Engineer: The target is an ASCH domain-containing protein from Nocardioides.

Target sequence: MKALSVRQPWAWAILRAGKNIENRTRSTSHRGLLLIHASRSMAATAEHQQIEQLAHPLRIPPFGRPAEDTALKFGAIIGAVNLDRVHTCDGSCSPWAWPDATHWVVSNPIVLTEHIDVPGRLGVWDVPVDIADRVRAAMPR

Starting minibinder: MSYIVREFQISEKLKAYLFLSEDKKIVAILILYDGAPIPYKLEKINEDTLKILAKTKSGKIINIYLDENANIIAVEQ

In silico complex, binder last:
């Protein structure tokens, strides 16, 4: 089994938010099943800025609020995708594609029934046999 | 250090994910409009209120107001 280490929140986004492009600097010859390993680090995405613009307030209905928080996992295999193809373009292939990256096109996200703690590695890496057995047992169905 | 994900389905087209540290500090935000990620900025309005200013590709401005517990209290479009 092959795995890819991805920083949060992007590992979450691939599995739960419809992120169909993983942006990398390198290509791979691997295709098919690709395990998603959440690395130990968070990518920084928040910024603060004072803004002078005004907008009209809208009333929000009290409905539709999320009821619960979920734990964000790190240092573990958390799911799987199918790696369909790898290409480069100007970023027009997906709203998730960066213009200066190699685009790994993924599909069919699967969330494991339990997370499998394991150290990550650079690039596409081979999962140890004992970890692969645990992953197979954690597949839904 | 443990983190949590707080998900909001604000409207049919607008979804927000807040990534929080254990003391409820925001460490990452993901705003989806019509399934696509959009850029945002985070602004402190006052001692109790934060604002996420997000802009769609077409230039629509979306303001999302948060209380001190990172709950959404208002949205403007």
């Amino acid at each position: 089994m092959k795995a890819l280490s991805v920083r949060q929140p992007w590992a979450w986004a691939i599995l739960r938010a419809g992120k169909n492009i993983e942006n990398r600097t390198r290509s791979t010859s691997h295709r098919g099943l690709l395990l998603i390993h959440a690395s130990r680090s968070m990518a920084a995405t928040a910024e603060h800025q004072q803004i002078e613009q005004l907008a009209h307030p809208l009333r929000i209905p009290p409905f539709g609020r999320p009821a619960e928080d979920t734990a964000l996992k790190f240092g573990a295999i958390i799911g799987a995708v199918n790696l369909d193809r790898v290409h480069t373009c100007d970023g027009s292939c997906s709203p998730w594609a960066w213009p200066d990256a190699t685009h790994w096109v993924v599909s069919n996200p699967i969330v494991l029934t339990e997370h499998i703690d394991v150290p990550g590695r650079l690039g596409v890496w081979d999962v140890p046999v004992d970890i692969a057995d645990r992953v197979r047992a954690a597949m839904p169905r | 250090m443990s983190y949590i994900v707080r998900e909001f389905q604000i409207s049919e087209k607008l979804k927000a994910y807040l990534f929080l540290s254990e003391d409820k500090k925001i460490v990452a935000i993901l705003i989806l409009y019509d399934g696509a990620p959009i850029p945002y900025k985070l602004e402190k309005i006052n001692e109790d209120t934060l604002k996420i200013l997000a802009k769609t590709k077409s230039g629509k401005i979306i303001n999302i107001y948060l209380d001190e517990n990172a709950n959404i209290i208002a949205v403007e479009q």

Analyst: All structures and outcomes here are computed rather than measured, with each effect drawn from comparing predicted interfaces.

Engineer: Would K51R and N71F together tighten or loosen the binder's grip on the target?

Analyst: Tighten it, by prediction. Neither original residue has a steady target contact. Now R51, on strand 5, grazes target I51, and F71, in a loop, rests against target A67. Elsewhere, binder M1, Y17 and I45 pick up target F74, W12 and L54, respectively. Added nonpolar contact may explain the gain, though neither substitution can be credited alone. This variant becomes the current lead.

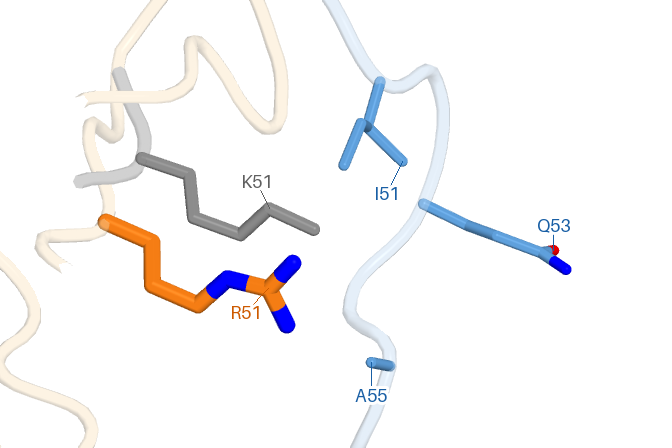
K51R near target I51, Q53 and A55, with the old side chain gray, the new one orange and target residues blue. Dashes in these pictures mark polar contacts in a single prediction; some don't hold up in repeat predictions, and the text doesn't count them.

Engineer: Quick sanity check on P37E: gain, loss, or wash?

Analyst: A large predicted loss. In the current lead, this loop proline lies against target P95 and W96, and with glutamate the binder has no reliable placement. Trading a rigid, nonpolar ring for a flexible, charged side chain probably suits that patch poorly.

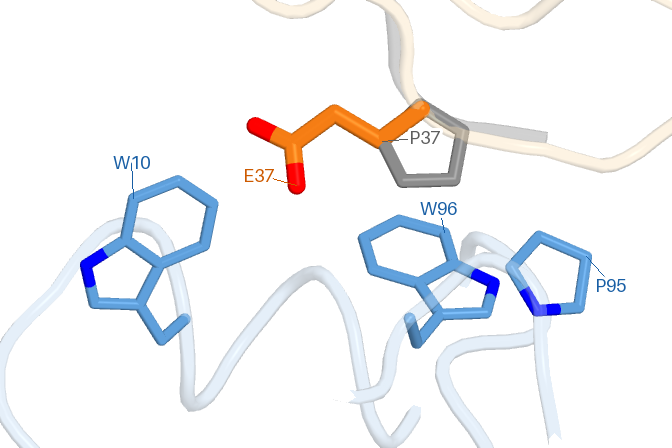
P37E with target W10, P95 and W96.

Engineer: Will M1F let the binder engage the target more strongly?

Analyst: No, less strongly, the predictions say. The binder's terminal methionine leans on target F74, whereas phenylalanine finds no lasting contact. Two aromatic rings might seem a natural pair, but the flexible methionine may reach this spot more easily.

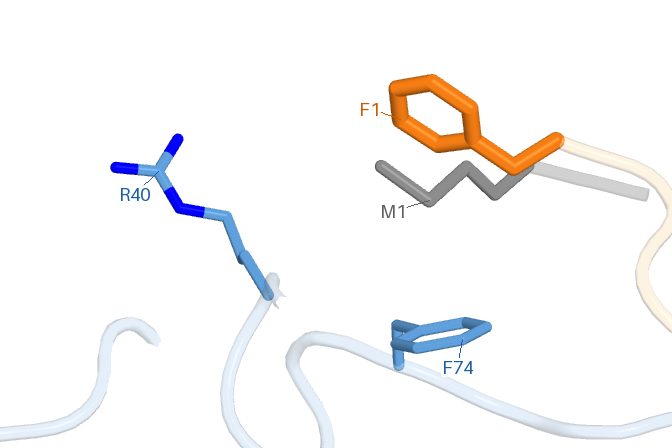
M1F with target R40 and F74.

Engineer: Is the R6F variant a stronger binder?

Analyst: No, it's predicted to be far weaker. R6, on binder strand 1, lies along target A67 and D69 and forms a salt bridge with D69. Phenylalanine cannot pair with that carboxylate, which may be why the variant has no dependable bound arrangement.

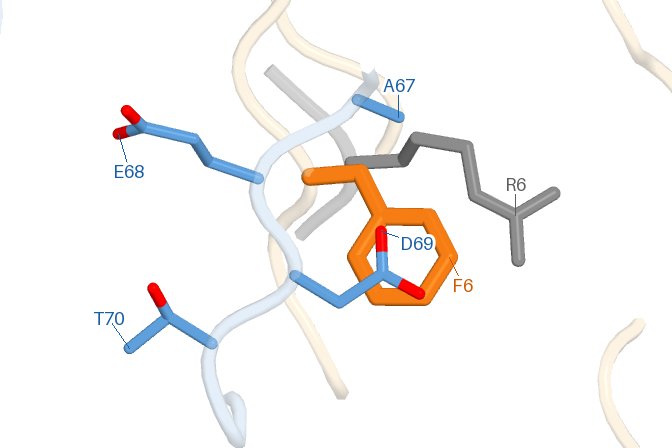
R6F laid onto the earlier design's pose, with target A67, E68, D69 and T70.

Engineer: Assess whether R6K damages binding to the target.

Analyst: It does; predicted binding suffers. Lysine keeps the salt bridge to target D69 but gives up A67. Binder E7 also loses its backbone hydrogen bond to target E68, along with a like-charge encounter there, and binder M1 leaves target F74, although binder F8 gains target P66. Charge seems to be only part of the job, with arginine's reach and broad tip perhaps helping to seat the strand.

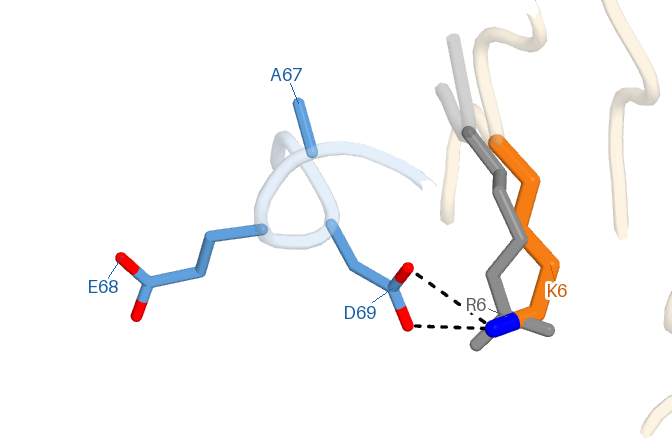
R6K with target A67, E68 and D69.

Engineer: Would A74G tighten or loosen the grip?

Analyst: It's expected to tighten it. On binder strand 7, alanine presses against target L58, while glycine sits lightly by target I60, P61 and F63. Binder Y65 also gains contact with I60. Removing the methyl group may let this stretch of the target settle more comfortably against the binder. A74G is carried into the current lead.

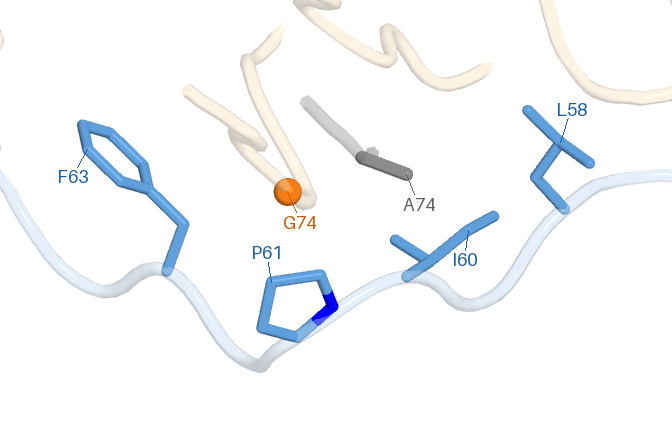
A74G with target L58, I60, P61 and F63.

Engineer: And E43L: gain, loss, or wash?

Analyst: A predicted gain. The glutamate on binder strand 4 sits close to target E52, putting negative charge beside negative charge. Leucine only brushes target Q50 and E52, so the benefit probably comes more from relieving repulsion than from new packing. The current lead takes on E43L too.

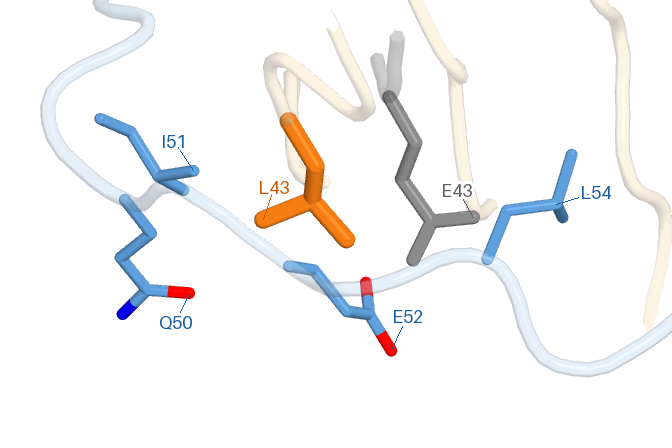
E43L with target Q50, I51, E52 and L54.

Engineer: Will Y3M with I26Y let the binder engage more strongly?

Analyst: No, the modelled engagement is weaker. In the binder's opening loop, M3 retains tyrosine's contacts with target M42, L72 and F74, including the backbone hydrogen bond to L72. In another loop, Y26 loses isoleucine's faint touch on target A46. Nearby, binder I4 lets go of target T70, binder F19 of target M42, and binder V27 loses a backbone hydrogen bond to target T45. The region appears to loosen, but either substitution could be responsible.

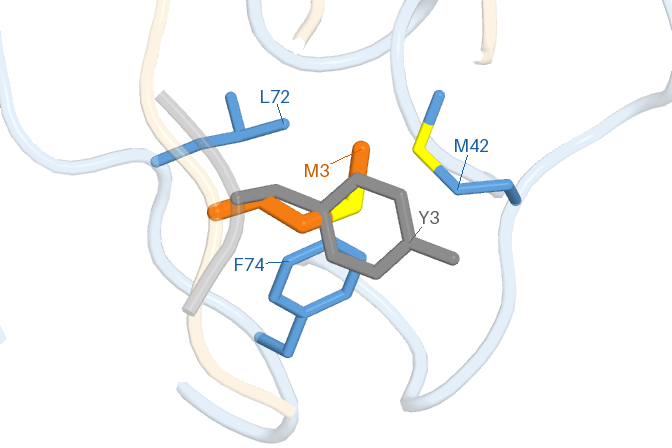
Y3M with target M42, L72 and F74.

Engineer: Does R6V make a stronger binder?

Analyst: No, a much weaker one in the prediction. Valine holds no steady target contact, so the bridge to target D69 and the packing on A67 both disappear. Binder I4 and F8 lose target T70 and A67, and binder Y17 loses its hydrogen bond to the backbone of target R16. With phenylalanine also costly and lysine less so, position 6 seems to need both length and positive charge.

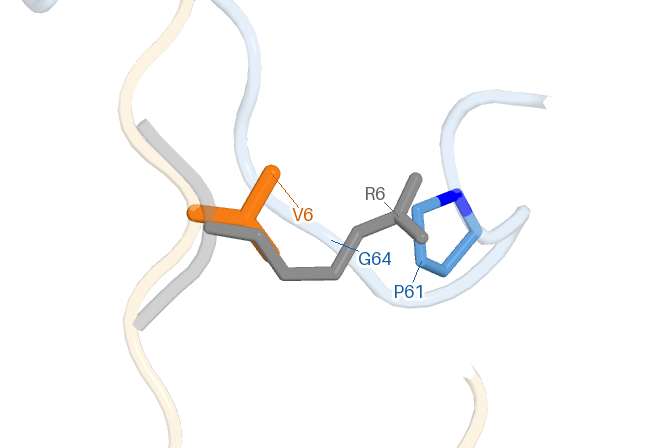
R6V with the old binder laid onto the new pose, showing target P61 and G64.

Engineer: Assess whether F8W plus I72V damages binding.

Analyst: It does; computed binding drops. On binder strand 1, F8 covers target F63 and A67, but tryptophan meets P66 instead. Loop residue V72 reaches target F63, where isoleucine has no steady contact. Binder E7 gains a backbone hydrogen bond to target A67, yet binder R6 and F71 stop packing on that residue. The larger ring may rearrange this corner, though its effect can't be separated from the valine's.

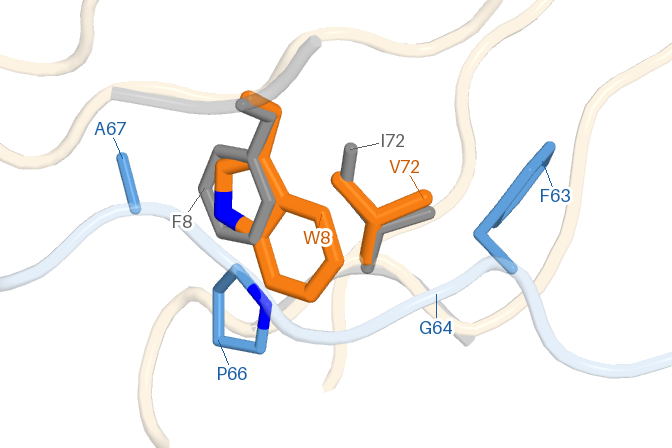
F8W and I72V with target F63, G64, P66 and A67.

Engineer: Would F19P tighten or loosen the hold on the target?

Analyst: Loosen it sharply, according to the predictions. From binder strand 2, F19 fills a nonpolar patch formed by target P9, W12, M42 and L72. Proline reaches only P9, and binder Y17's hydrogen bond to target R16 disappears. Proline probably leaves the patch underfilled, and its missing backbone NH may disturb the binder's sheet.

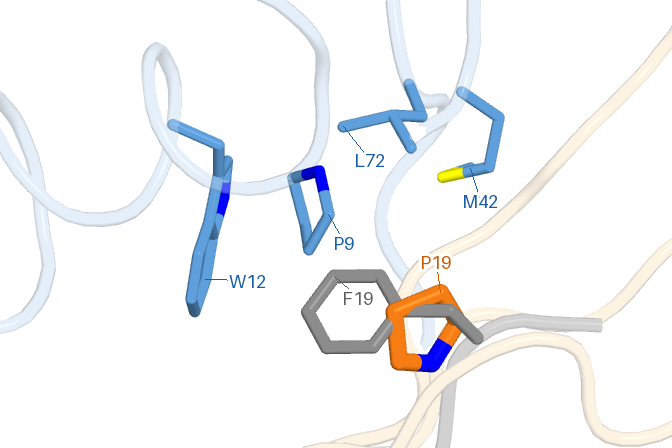
F19P with target P9, W12, M42 and L72.

Engineer: Quick check on I4V: gain, loss, or wash?

Analyst: A loss, as modelled. Valine on binder strand 1 touches target D69 and T70 just as isoleucine does. Binder M1 slips off target F74, but binder K24 gains a salt bridge to D69 and binder E7 no longer crowds the like-charged target E68. These mixed changes don't clearly explain the result.

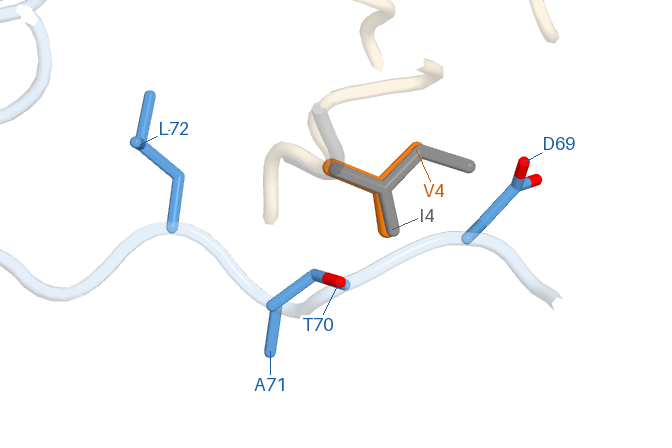
I4V with target D69, T70, A71 and L72.

Engineer: Will I73T let the binder engage the target more strongly?

Analyst: No, weaker engagement is expected. Both side chains, on binder strand 7, only skim target I60, so the contacts offer no explanation. A smaller, more polar residue may simply suit that hydrophobic neighbour or the binder's own fold less well.

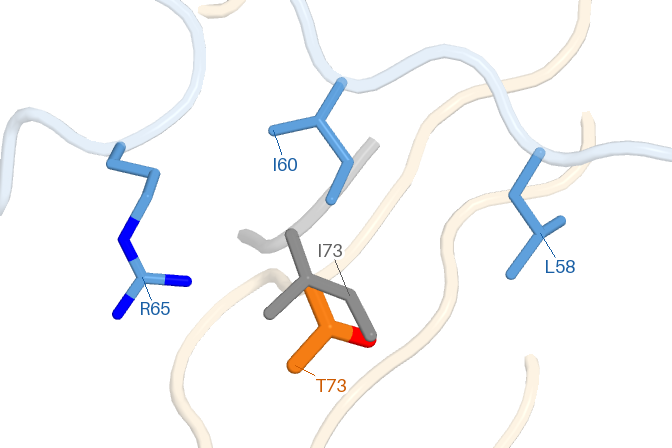
I73T with target L58, I60 and R65.

Engineer: Is the variant with Y3R and F19Y a stronger binder?

Analyst: No, it's computed to be far weaker. R3 keeps the backbone hydrogen bond to target L72 and the contact with F74, but no longer packs on M42 or L72. Y19 keeps target P9, W12 and L72 while also losing M42. Binder V27 loses M42 as well, plus its backbone bond to target T45, and binder Y17's bond to target R16 goes. Both substitutions bring polar groups to a nonpolar region, a plausible cause that can't be assigned to just one.

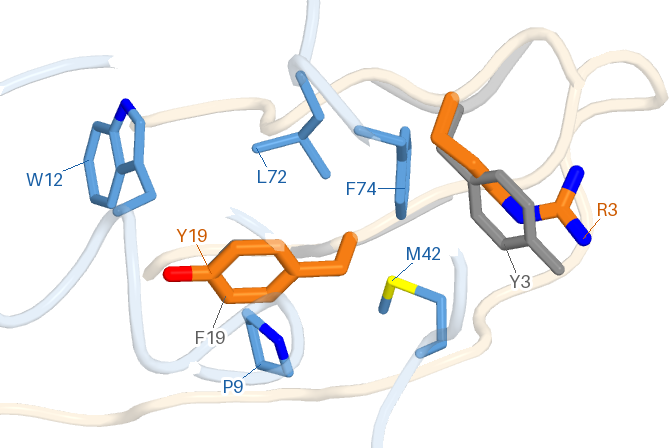
Y3R and F19Y with target P9, W12, M42, L72 and F74.

Engineer: Assess whether I4R harms binding.

Analyst: It does; binding is predicted to suffer. Arginine stays against target D69 and T70 and adds a hydrogen bond to D69's backbone, though no salt bridge. The contacts don't account for the decline. Since valine also loses out, isoleucine's particular combination of bulk and branching may best suit this strand position.

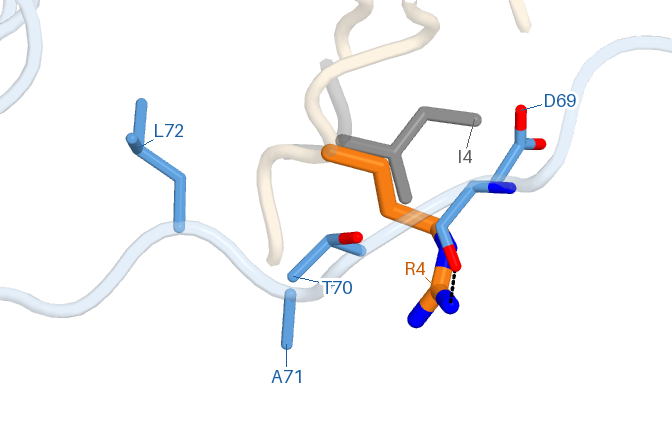
I4R with target D69, T70, A71 and L72.

Engineer: Would L30K with P37A tighten or loosen the grip?

Analyst: Loosen it greatly, by prediction. In the current lead, L30 on strand 3 rests on target W96, and P37 on both P95 and W96. The variant has no convincing docked position. Adding a charge while removing the proline ring probably spoils the nonpolar cover over W96, though each substitution's share is unknown.

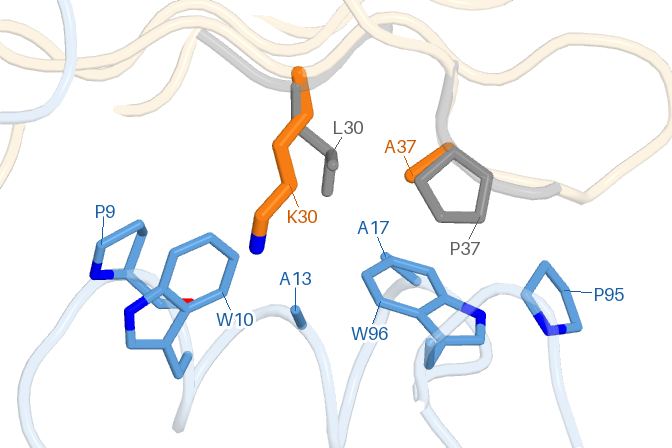
L30K and P37A laid onto the earlier design's pose, with target P9, W10, A13, A17, P95 and W96.

Engineer: What about V5H with E76Y: gain, loss, or wash?

Analyst: A heavy computed loss. V5, on binder strand 1, nestles against target W12 and T70 and makes a backbone hydrogen bond with T70. E76, on strand 7, has no steady target contact. With both replaced, the binder's placement becomes uncertain. A bulkier, polar histidine in valine's slot is the likelier cause, but the tyrosine can't be ruled out.

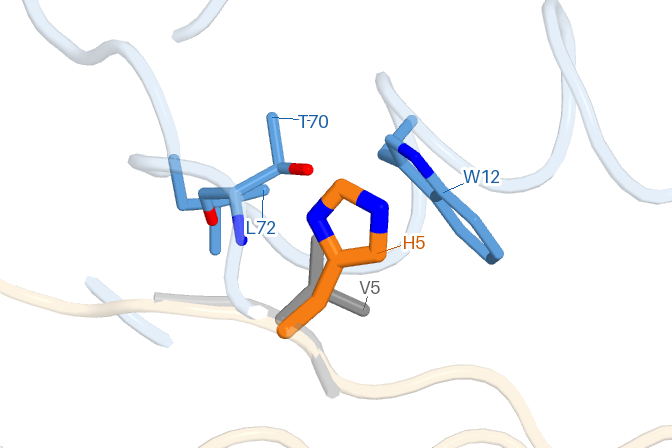
V5H with target W12, T70 and L72.

Engineer: Will F19Y with G74W let the binder engage more strongly?

Analyst: No, far less strongly in the predictions, and no trustworthy bound arrangement emerges. Tyrosine adds a hydroxyl where F19 meets target P9, W12, M42 and L72. Tryptophan puts a large ring where G74 just grazes target I60 and P61. Either could interfere, and because F19Y again comes with a partner, its own cost remains unknown.

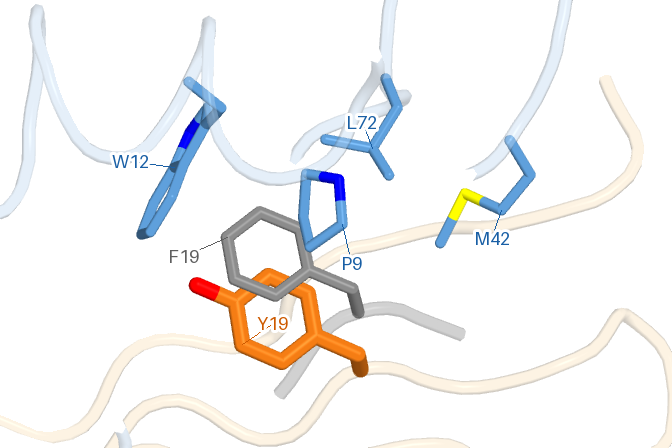
F19Y with target P9, W12, M42 and L72.

Engineer: Do L32R and L43M make a stronger binder?

Analyst: No, the pair is predicted to make a much weaker one. On binder strand 3, L32 lies against target W96, whereas arginine turns to target A17, touching it and hydrogen bonding to its backbone. M43 sits more fully on target E52 than leucine does. Binder M1 loses target F74, and binder Y17 loses its bond to target R16. Leaving W96 is a plausible cause, although the methionine may contribute.

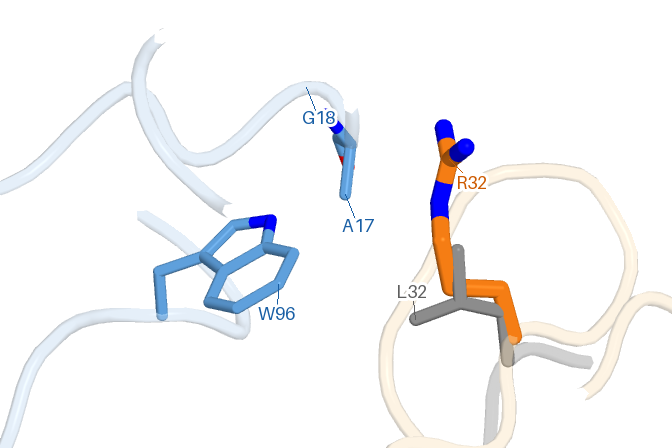
L32R with target A17, G18 and W96.

Engineer: Which design comes out best overall?

Analyst: The current lead, carrying E43L, K51R, N71F and A74G. Its modelled interface is confident, and its predicted binding is far better than the starting design's.

Final sequence: MSYIVREFQISEKLKAYLFLSEDKKIVAILILYDGAPIPYKLLKINEDTLRILAKTKSGKIINIYLDENAFIIGVEQ

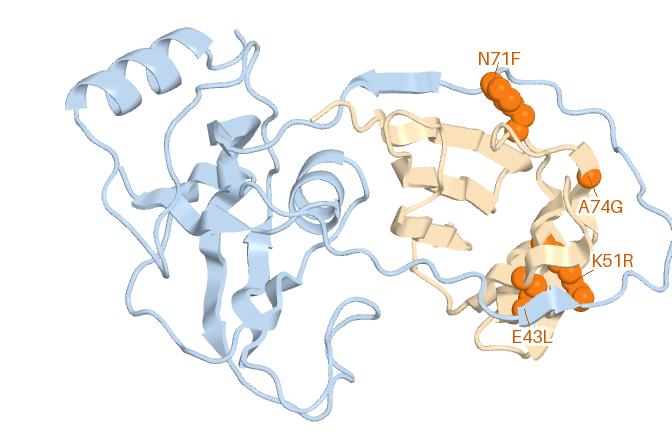
The whole final complex, with the target pale blue, the binder pale orange and side chains that differ from the start as orange spheres.

Engineer: What does this target want from a binder?

Analyst: The predictions favor backbone pairing supported by closely fitted nonpolar side chains. Binder Y3, V5 and E7 hydrogen bond to the backbone of target L72, T70 and E68, while binder V27 pairs with target T45 and A46, and binder K44 with target Q50 and E52. Along the binder's first strand, isoleucine is preferred at 4 and arginine at 6, where it bridges to target D69.

The patch around target P9, W12, M42, L72 and F74 is best served by binder M1, Y3, V5 and F19. Target P95 and W96 favor the nonpolar cover of binder L30, L32 and P37, and binder F8 and F71 rest on target A67. Near target I60, glycine is favored at binder position 74 and isoleucine at 73. Beside target E52, an uncharged leucine at 43 is preferred, and binder R51 forms a salt bridge in the final model.

The predictions argue against an acid beside target E52, losing the arginine at 6, proline at 19, and charged or polar groups on the nonpolar patches, although much of that last evidence comes from paired substitutions. An extra hydrogen bond or salt bridge is not enough to expect tighter binding, especially when it comes at the expense of existing packing.